User: My starting design is an 85-residue minibinder against a haloacid dehalogenase-like hydrolase from Muribaculaceae.

Target: MTRKAIAVDLDGTLCLRNTFNIFLRQLVYAHRFRLLRLAELCAWIGARRLRLISHARMKRHILGRFCPPSPALVDSVVDTVWRHANPEVTALVDRCRREGYATILATAAPEAYASAIARRFGLEYCIATPQPDSGKAWGEARGCAKRDAVVRLAEEKSLVLDIAVSDHADDMPLLEAAATAILVELPVGNLRRI

Binder: SMARLRRILRSLKLSRANRRAGRELLRAIEGASYEEKNIAYATFVRSSIENLRRSGASRREIRNELMALLLLFLMVFAADLEEED

In silico complex, binder last:
């Protein structure tokens, strides 16, 4: 019998908040005494706010310039994310774990903190946005790329993707790849099978 | 949340004028639309710079307050980013 898997998104799904915004706030605070670093953050966050650059481009820059973050910063992000956990999703994940499912975090969030979140929530696998590597194409674990990474993991580990959970239409490819698709309805966080 | 941002504001070392500007910023963005927030941000930047110019404070005091204002602004700004282009 092939082992079943559940895949859950992070932002708006496992956590009711946007975790990259949590990370940015912690990054700003960590550099509170470093004017030039704050100015750099201001320039990129401001450019994104004014829609002069894409969110992905801002994310790529910040990952290249401010990562790896210190362990203390990662711990602070993880603690904040934990406080905003969606109890409906954690209850579903806990039930699936007791039934022998593989548990997969599948997120556009950076691996810089996403793997620590997966460990805190007891998730067996973590698929996250990689660090930029010079000379290589970089992309977020989002949309079709996220679906493909989850399917590849499932094939590699001999898993059947039974359940996928997300709050956002960007994850429709992943949701369609699972036997059961579950939508999180924000801001409450209730689950609805679709 | 707004409560956390208000707590941060209270912890910052700011002149009376700029503490007031910070409180007005947080009040103006609570429940506000994207466009209303942009107006509030512009108002805050204008007010805080004018308050610094009028203060007569030492260079060190101005630098320290500028750092506090920048920190407050970025903490608010980062909370409000949208991922959609």
């Amino acid at each position: 019998m092939t082992r079943k898997a559940i895949a859950v998104d992070l932002d708006g799904t496992l956590c009711l908040r946007n975790t990259f915004n949590i990370f940015l706030r912690q990054l700003v605070y960590a550099h509170r005494f470093r004017l030039l670093r704050l100015a750099e953050l201001c320039a990129w966050i401001g450019a994104r706010r004014l829609r002069l650059i894409s969110h992905a481009r801002m994310k790529r820059h910040i990952l290249g310039r401010f990562c790896p973050p210190s362990p203390a910063l990662v711990d602070s992000v993880v603690d904040t994310v934990w406080r905003h956990a969606n109890p409906e999703v954690t209850a579903l994940v806990d039930r699936c774990r007791r039934e022998g499912y593989a548990t997969i975090l599948a997120t556009a969030a950076p691996e810089a903190y996403a793997s620590a979140i997966a460990r805190r929530f007891g998730l067996e696998y973590c698929i996250a946005t990689p660090q930029p590597d010079s000379g290589k194409a970089w992309g977020e674990a989002r949309g079709c790329a996220k679906r493909d990474a989850v399917v590849r993991l499932a094939e590699e580990k001999s898993l059947v993707l039974d359940i996928a959970v997300s709050d956002h239409a960007d994850d429709m490819p992943l949701l369609e790849a699972a036997a059961t698709a579950i939508l999180v309805e924000l801001p409450v966080g209730n689950l609805r099978r679709i | 949340s707004m409560a956390r941002l208000r707590r941060i504001l209270r912890s910052l070392k700011l002149s009376r004028a700029n503490r007031r500007a910070g409180r007005e910023l947080l009040r103006a963005i609570e429940g506000a639309s994207y466009e209303e927030k942009n107006i509030a941000y512009a108002t805050f930047v204008r007010s805080s710079i004018e308050n610094l110019r009028r203060s007569g404070a030492s260079r060190r005091e101005i630098r320290n307050e500028l750092m506090a204002l920048l920190l407050l602004f970025l903490m608010v700004f980062a909370a409000d980013l949208e991922e959609e282009d």

How does it sit?

Advisor: Binder helix 4 lays nonpolar side chains across a helical target patch that includes L24, V28, L38, C42 and I45. Helix 3 meets target R49, and the acidic tail reaches target R48 and R51. All structures and outcomes here are computed predictions, with no binding measurements behind them.

User: Binder A78 rests against target L24. Does A78I leave binding better or worse?

Advisor: Far better, by prediction, so this becomes the working design. I78 keeps target L24 and adds R25 and I45, probably filling space that alanine leaves empty.

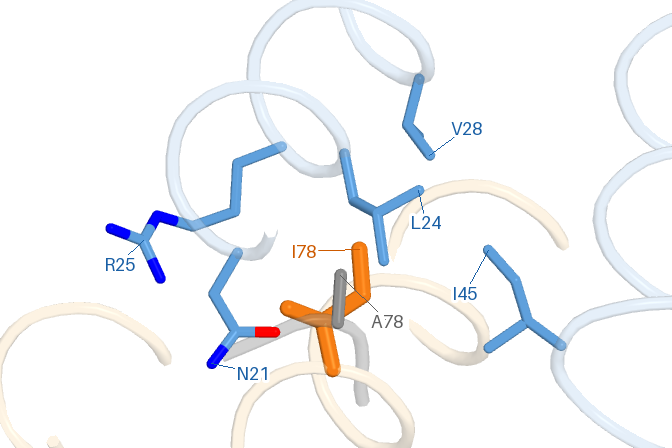
A78I beside target L24, R25 and I45, with the old side chain gray, the new orange and target residues blue. Each close-up shows one of several predicted models, with close polar atoms joined by dashes; the discussion ignores those that don't recur across predictions.

User: Is I78Y, replacing that isoleucine, a poorer binder?

Advisor: Yes, it is predicted to be far poorer. Y78 touches target N21 and R25 but loses L24 and I45, suggesting that the long ring fits this nonpolar spot badly.

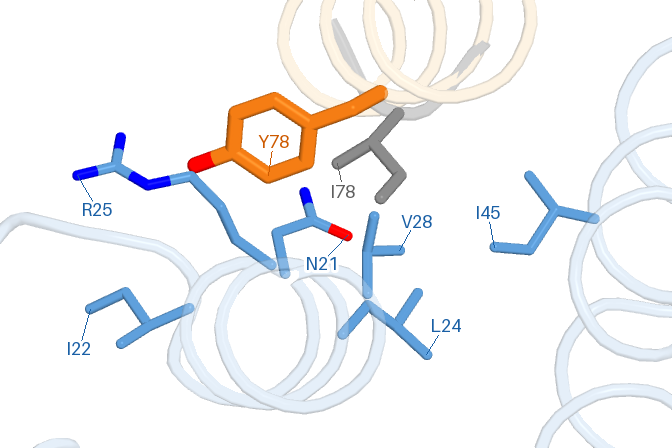
I78Y with target N21, L24, R25 and I45.

User: Binder Y41 hydrogen-bonds to target R49, and binder D80 forms a salt bridge with it. How do Y41I and D80L affect recognition?

Advisor: Predicted recognition suffers greatly, and the mutant cannot be placed reliably. Removing both polar partners of that arginine is a plausible cause.

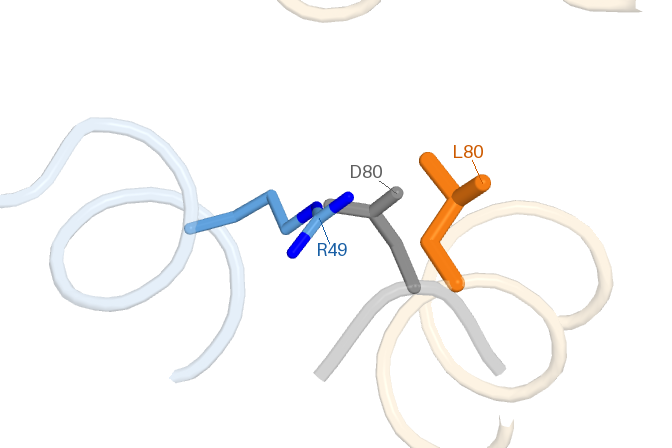
D80L with target R49.

User: Binder Y34 lies against target R49 and R51, while binder F73 grazes target C42. Better or worse with Y34L and F73W?

Advisor: Worse, in the prediction. L34 hardly reaches R49, and W73 still only grazes C42. Lost tyrosine packing may matter, though the substitutions are not separated.

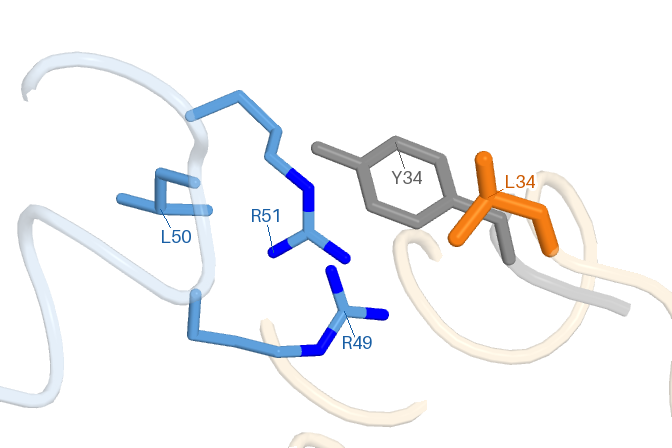
Y34L with target R49, L50 and R51.

User: Binder L71 touches target R32, and binder L74 nestles among target V28, L38, L41, C42 and I45. Do L71D and L74M make a poorer binder?

Advisor: Yes, modelled binding is far poorer. The binder shifts, D71 has no stable contact, and M74 retains only V28. A charge on this nonpolar face may disrupt packing.

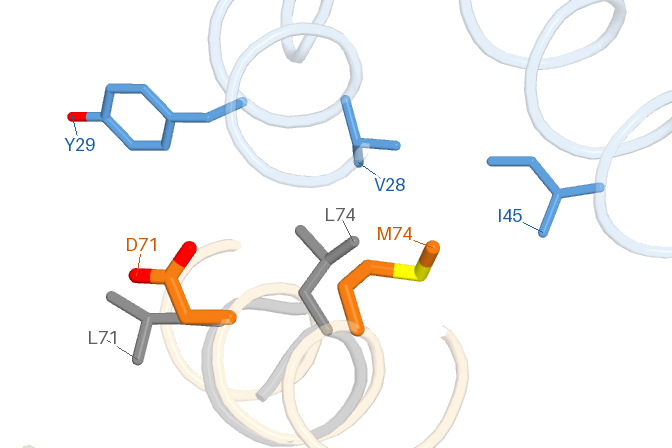
L71D and L74M near target V28, Y29 and I45, with the old binder overlaid on the new pose.

User: Binder F77 covers target G46 and R49, while binder E82 touches target N21 and pairs with R25. What do F77Y and E82F do to recognition?

Advisor: It is predicted to suffer badly. Y77 adds target C42 and I45, and F82 meets target N18, F20, N21 and L24. The extra contacts may not repay burying a hydroxyl or replacing an acid with a bulky ring.

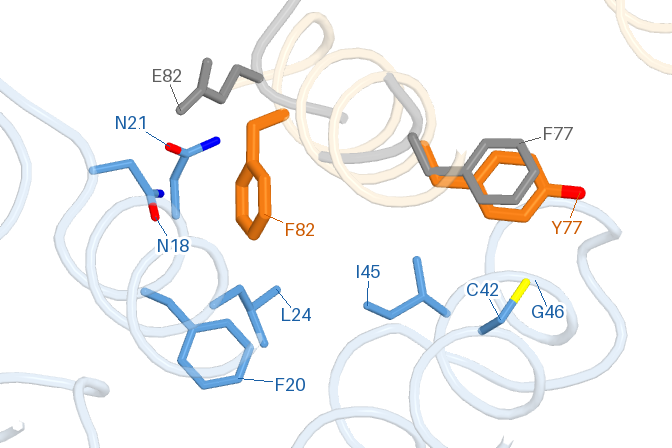
F77Y and E82F with target N18, F20, N21, C42 and I45.

User: Does Y34R alone, replacing the tyrosine against target R49 and R51, help or hurt?

Advisor: Neither; predicted binding is about equal, so Y34 stays. R34 keeps that packing and hydrogen-bonds to the R49 backbone, perhaps offsetting repulsion between the positive charges.

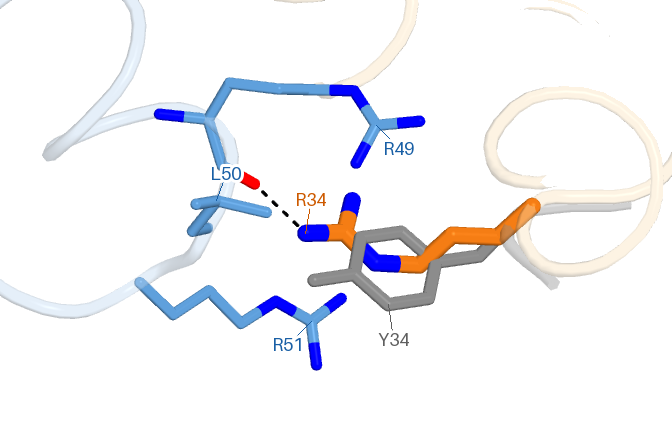
Y34R with target R49, L50 and R51.

User: Binder L70 contacts target L38 and C42. Is the L70I mutant poorer?

Advisor: No, it is predicted to be equivalent, and L70 stays. Isoleucine reaches the same residues, so the change in branching seems tolerated.

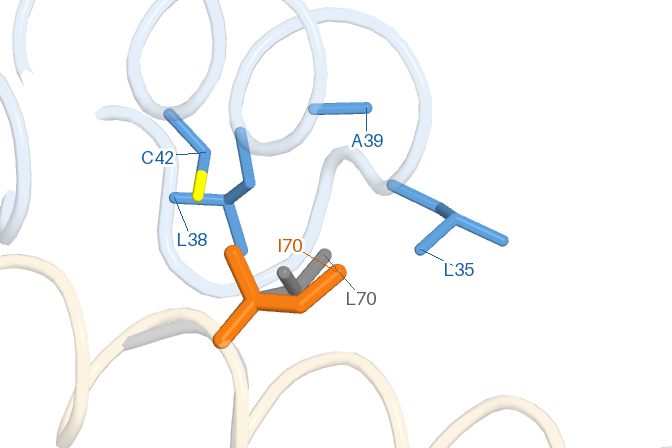
L70I with target L38 and C42.

User: Binder Y41 bonds to target R49, and binder F77 covers target G46 and R49. How does recognition respond to Y41E with F77W?

Advisor: Computed recognition is essentially the same, and neither is kept. E41 forms a salt bridge with R49, while W77 adds target C42 and I45. Each plausibly does its predecessor's job.

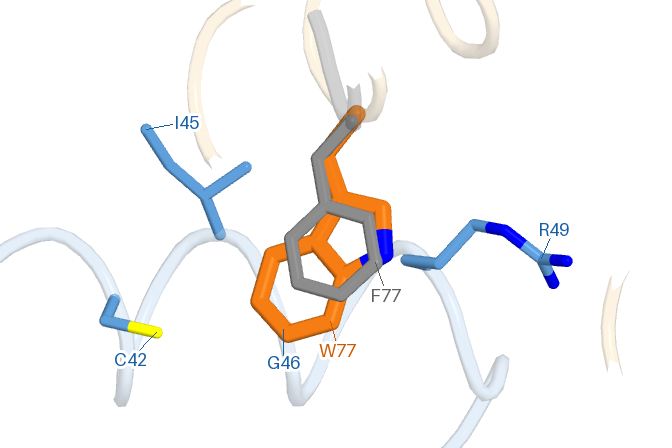
F77W with target C42, I45, G46 and R49.

User: Binder D85, at the tail's tip, hydrogen-bonds to target N18. Is D85T better or worse?

Advisor: Neither, by prediction, so D85 stays. T85 only brushes target N18 and N21, suggesting that this terminal bond contributes little.

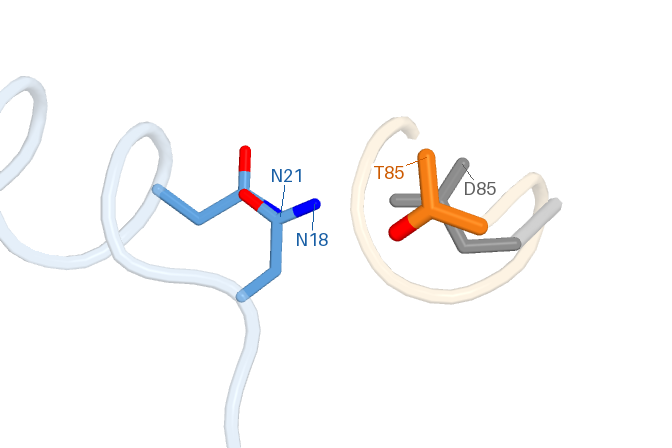
D85T with target N18 and N21.

User: Binder M75 leans on target R25 and V28, beside binder L74 in the nonpolar patch. Is the mutant with L74F and M75E poorer?

Advisor: Yes, far poorer binding is expected. F74 keeps leucine's neighbours, while E75 forms a salt bridge with R25 but leaves V28. Crowding by the ring or lost methionine packing could be responsible.

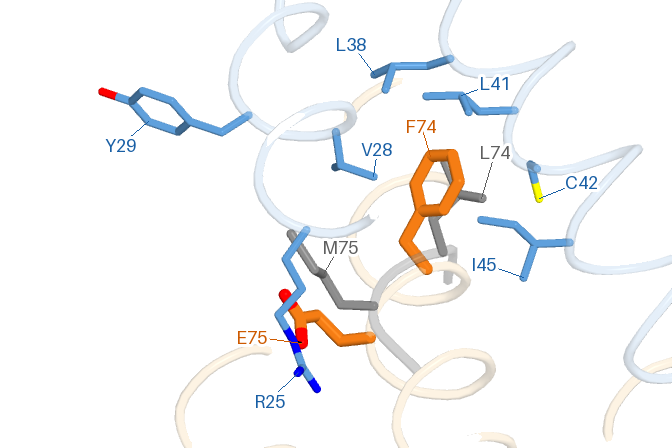
L74F and M75E with target R25, V28, L38 and C42.

User: Binder M67 touches target F33, R34, L35 and L38, and binder L70 touches target L38 and C42. What is the effect of M67F with L70V?

Advisor: Modelled recognition falls sharply. F67 adds target R32, but V70 scarcely reaches L38, and binder L74 loses target I45. A larger residue beside a shorter one may seat the helix unevenly.

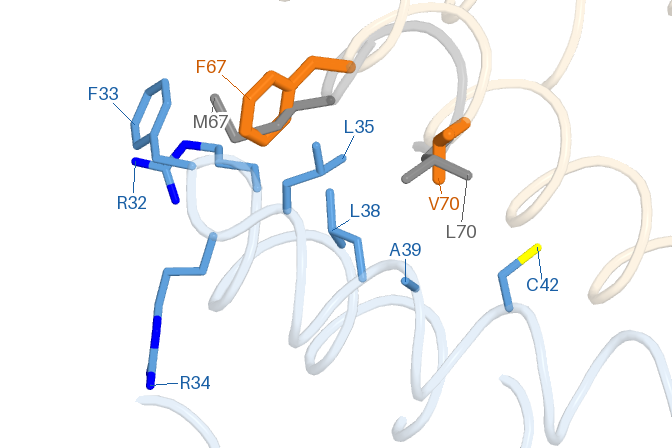
M67F and L70V with target R32, F33, L35, L38 and C42.

User: Binder F73 skims target C42, and binder I78 meets target L24, R25 and I45. Better or worse with F73G and I78A?

Advisor: Far worse in the prediction, with no dependable binding arrangement. I78A undoes the earlier gain, and glycine may also destabilise helix 4.

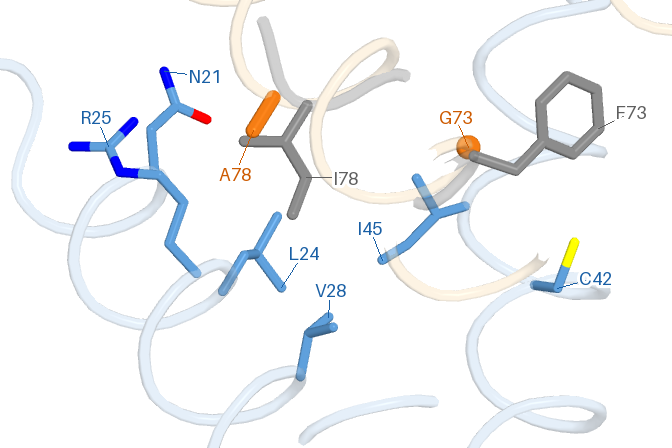
F73G and I78A near target L24, R25, C42 and I45, with the mutant overlaid on the earlier design's pose.

User: Binder N38, on helix 3, hydrogen-bonds to target R49. Is N38S a poorer binder?

Advisor: Yes, it is predicted to be poorer. S38 makes no lasting target contact, probably because serine is too short.

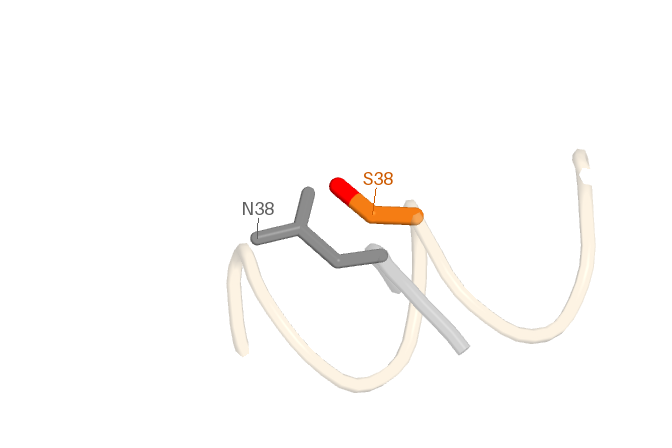
N38S, with the old binder overlaid on the new pose.

User: Binder Y41 bonds to target R49, and binder L71 touches target R32. How do Y41D and L71F affect recognition?

Advisor: Predicted recognition improves, and both join A78I in the working design. D41 forms a salt bridge with R49, while F71 spans target V28, Y29 and R32. Charge pairing, broader packing or both could explain the gain.

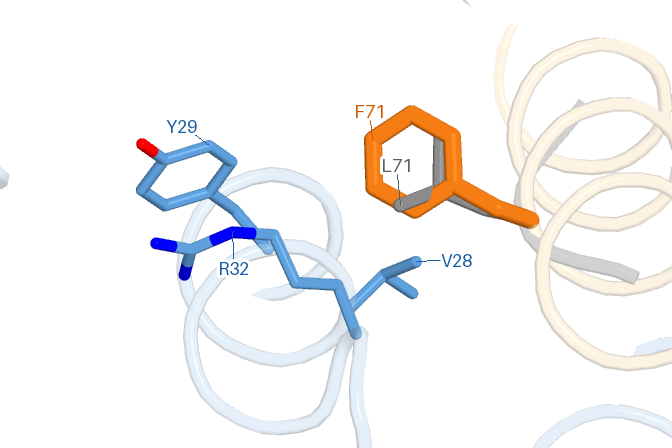
L71F with target V28, Y29 and R32.

User: Binder L74 still fills the nonpolar patch, and binder E82 pairs with target R25. Do L74A and E82D leave binding better or worse than this working design?

Advisor: Neither; predicted binding is about equal, and they are not kept. A74 retains target V28 and C42, and D82 hydrogen-bonds to target N21. Binder F73 now meets target C42 and binder I78 regains target I45, which may compensate.

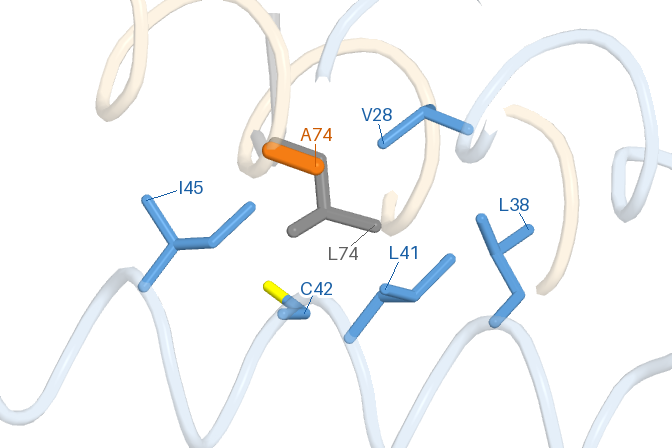
L74A with target V28, L38, L41, C42 and I45.

User: Which design ranks best overall?

Advisor: The one carrying Y41D, L71F and A78I, predicted to bind far better than the start: SMARLRRILRSLKLSRANRRAGRELLRAIEGASYEEKNIADATFVRSSIENLRRSGASRREIRNELMALLFLFLMVFIADLEEED

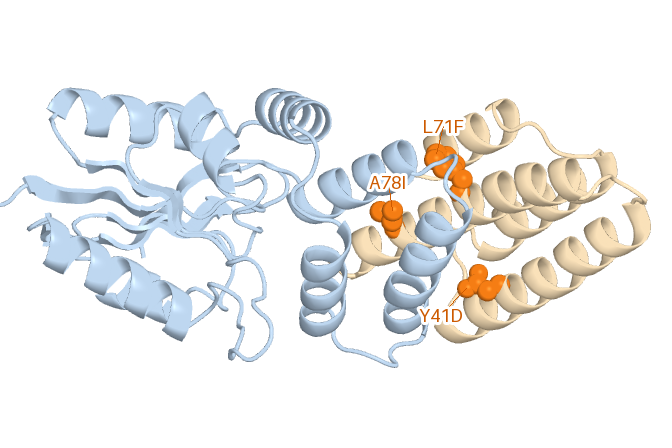
The final complex, with the target pale blue, the binder pale orange and side chains that differ from the start as orange spheres.

User: What does this target want from a binder?

Advisor: The predictions favor a nonpolar face on binder helix 4, built from M67, L70, F71, L74, M75, F77 and I78. The clearest preference is at 78, where isoleucine far outranks both alanine and tyrosine. Position 70 accepts leucine or isoleucine, while W77 and A74 are tolerated alongside their partner substitutions.

They also favor polar partners for target R49: asparagine over serine at binder 38, and acids at 41 and 80, although the evidence for those acids comes from paired substitutions. Binder 34 accepts tyrosine or arginine, and 85 aspartate or threonine.

The paired mutants suggest avoiding nonpolar replacements around target R49, acids at binder 71 or 75, and added rings at 67, 74 or 82, though none of these is tested alone. More contacts do not by themselves mean better predicted binding.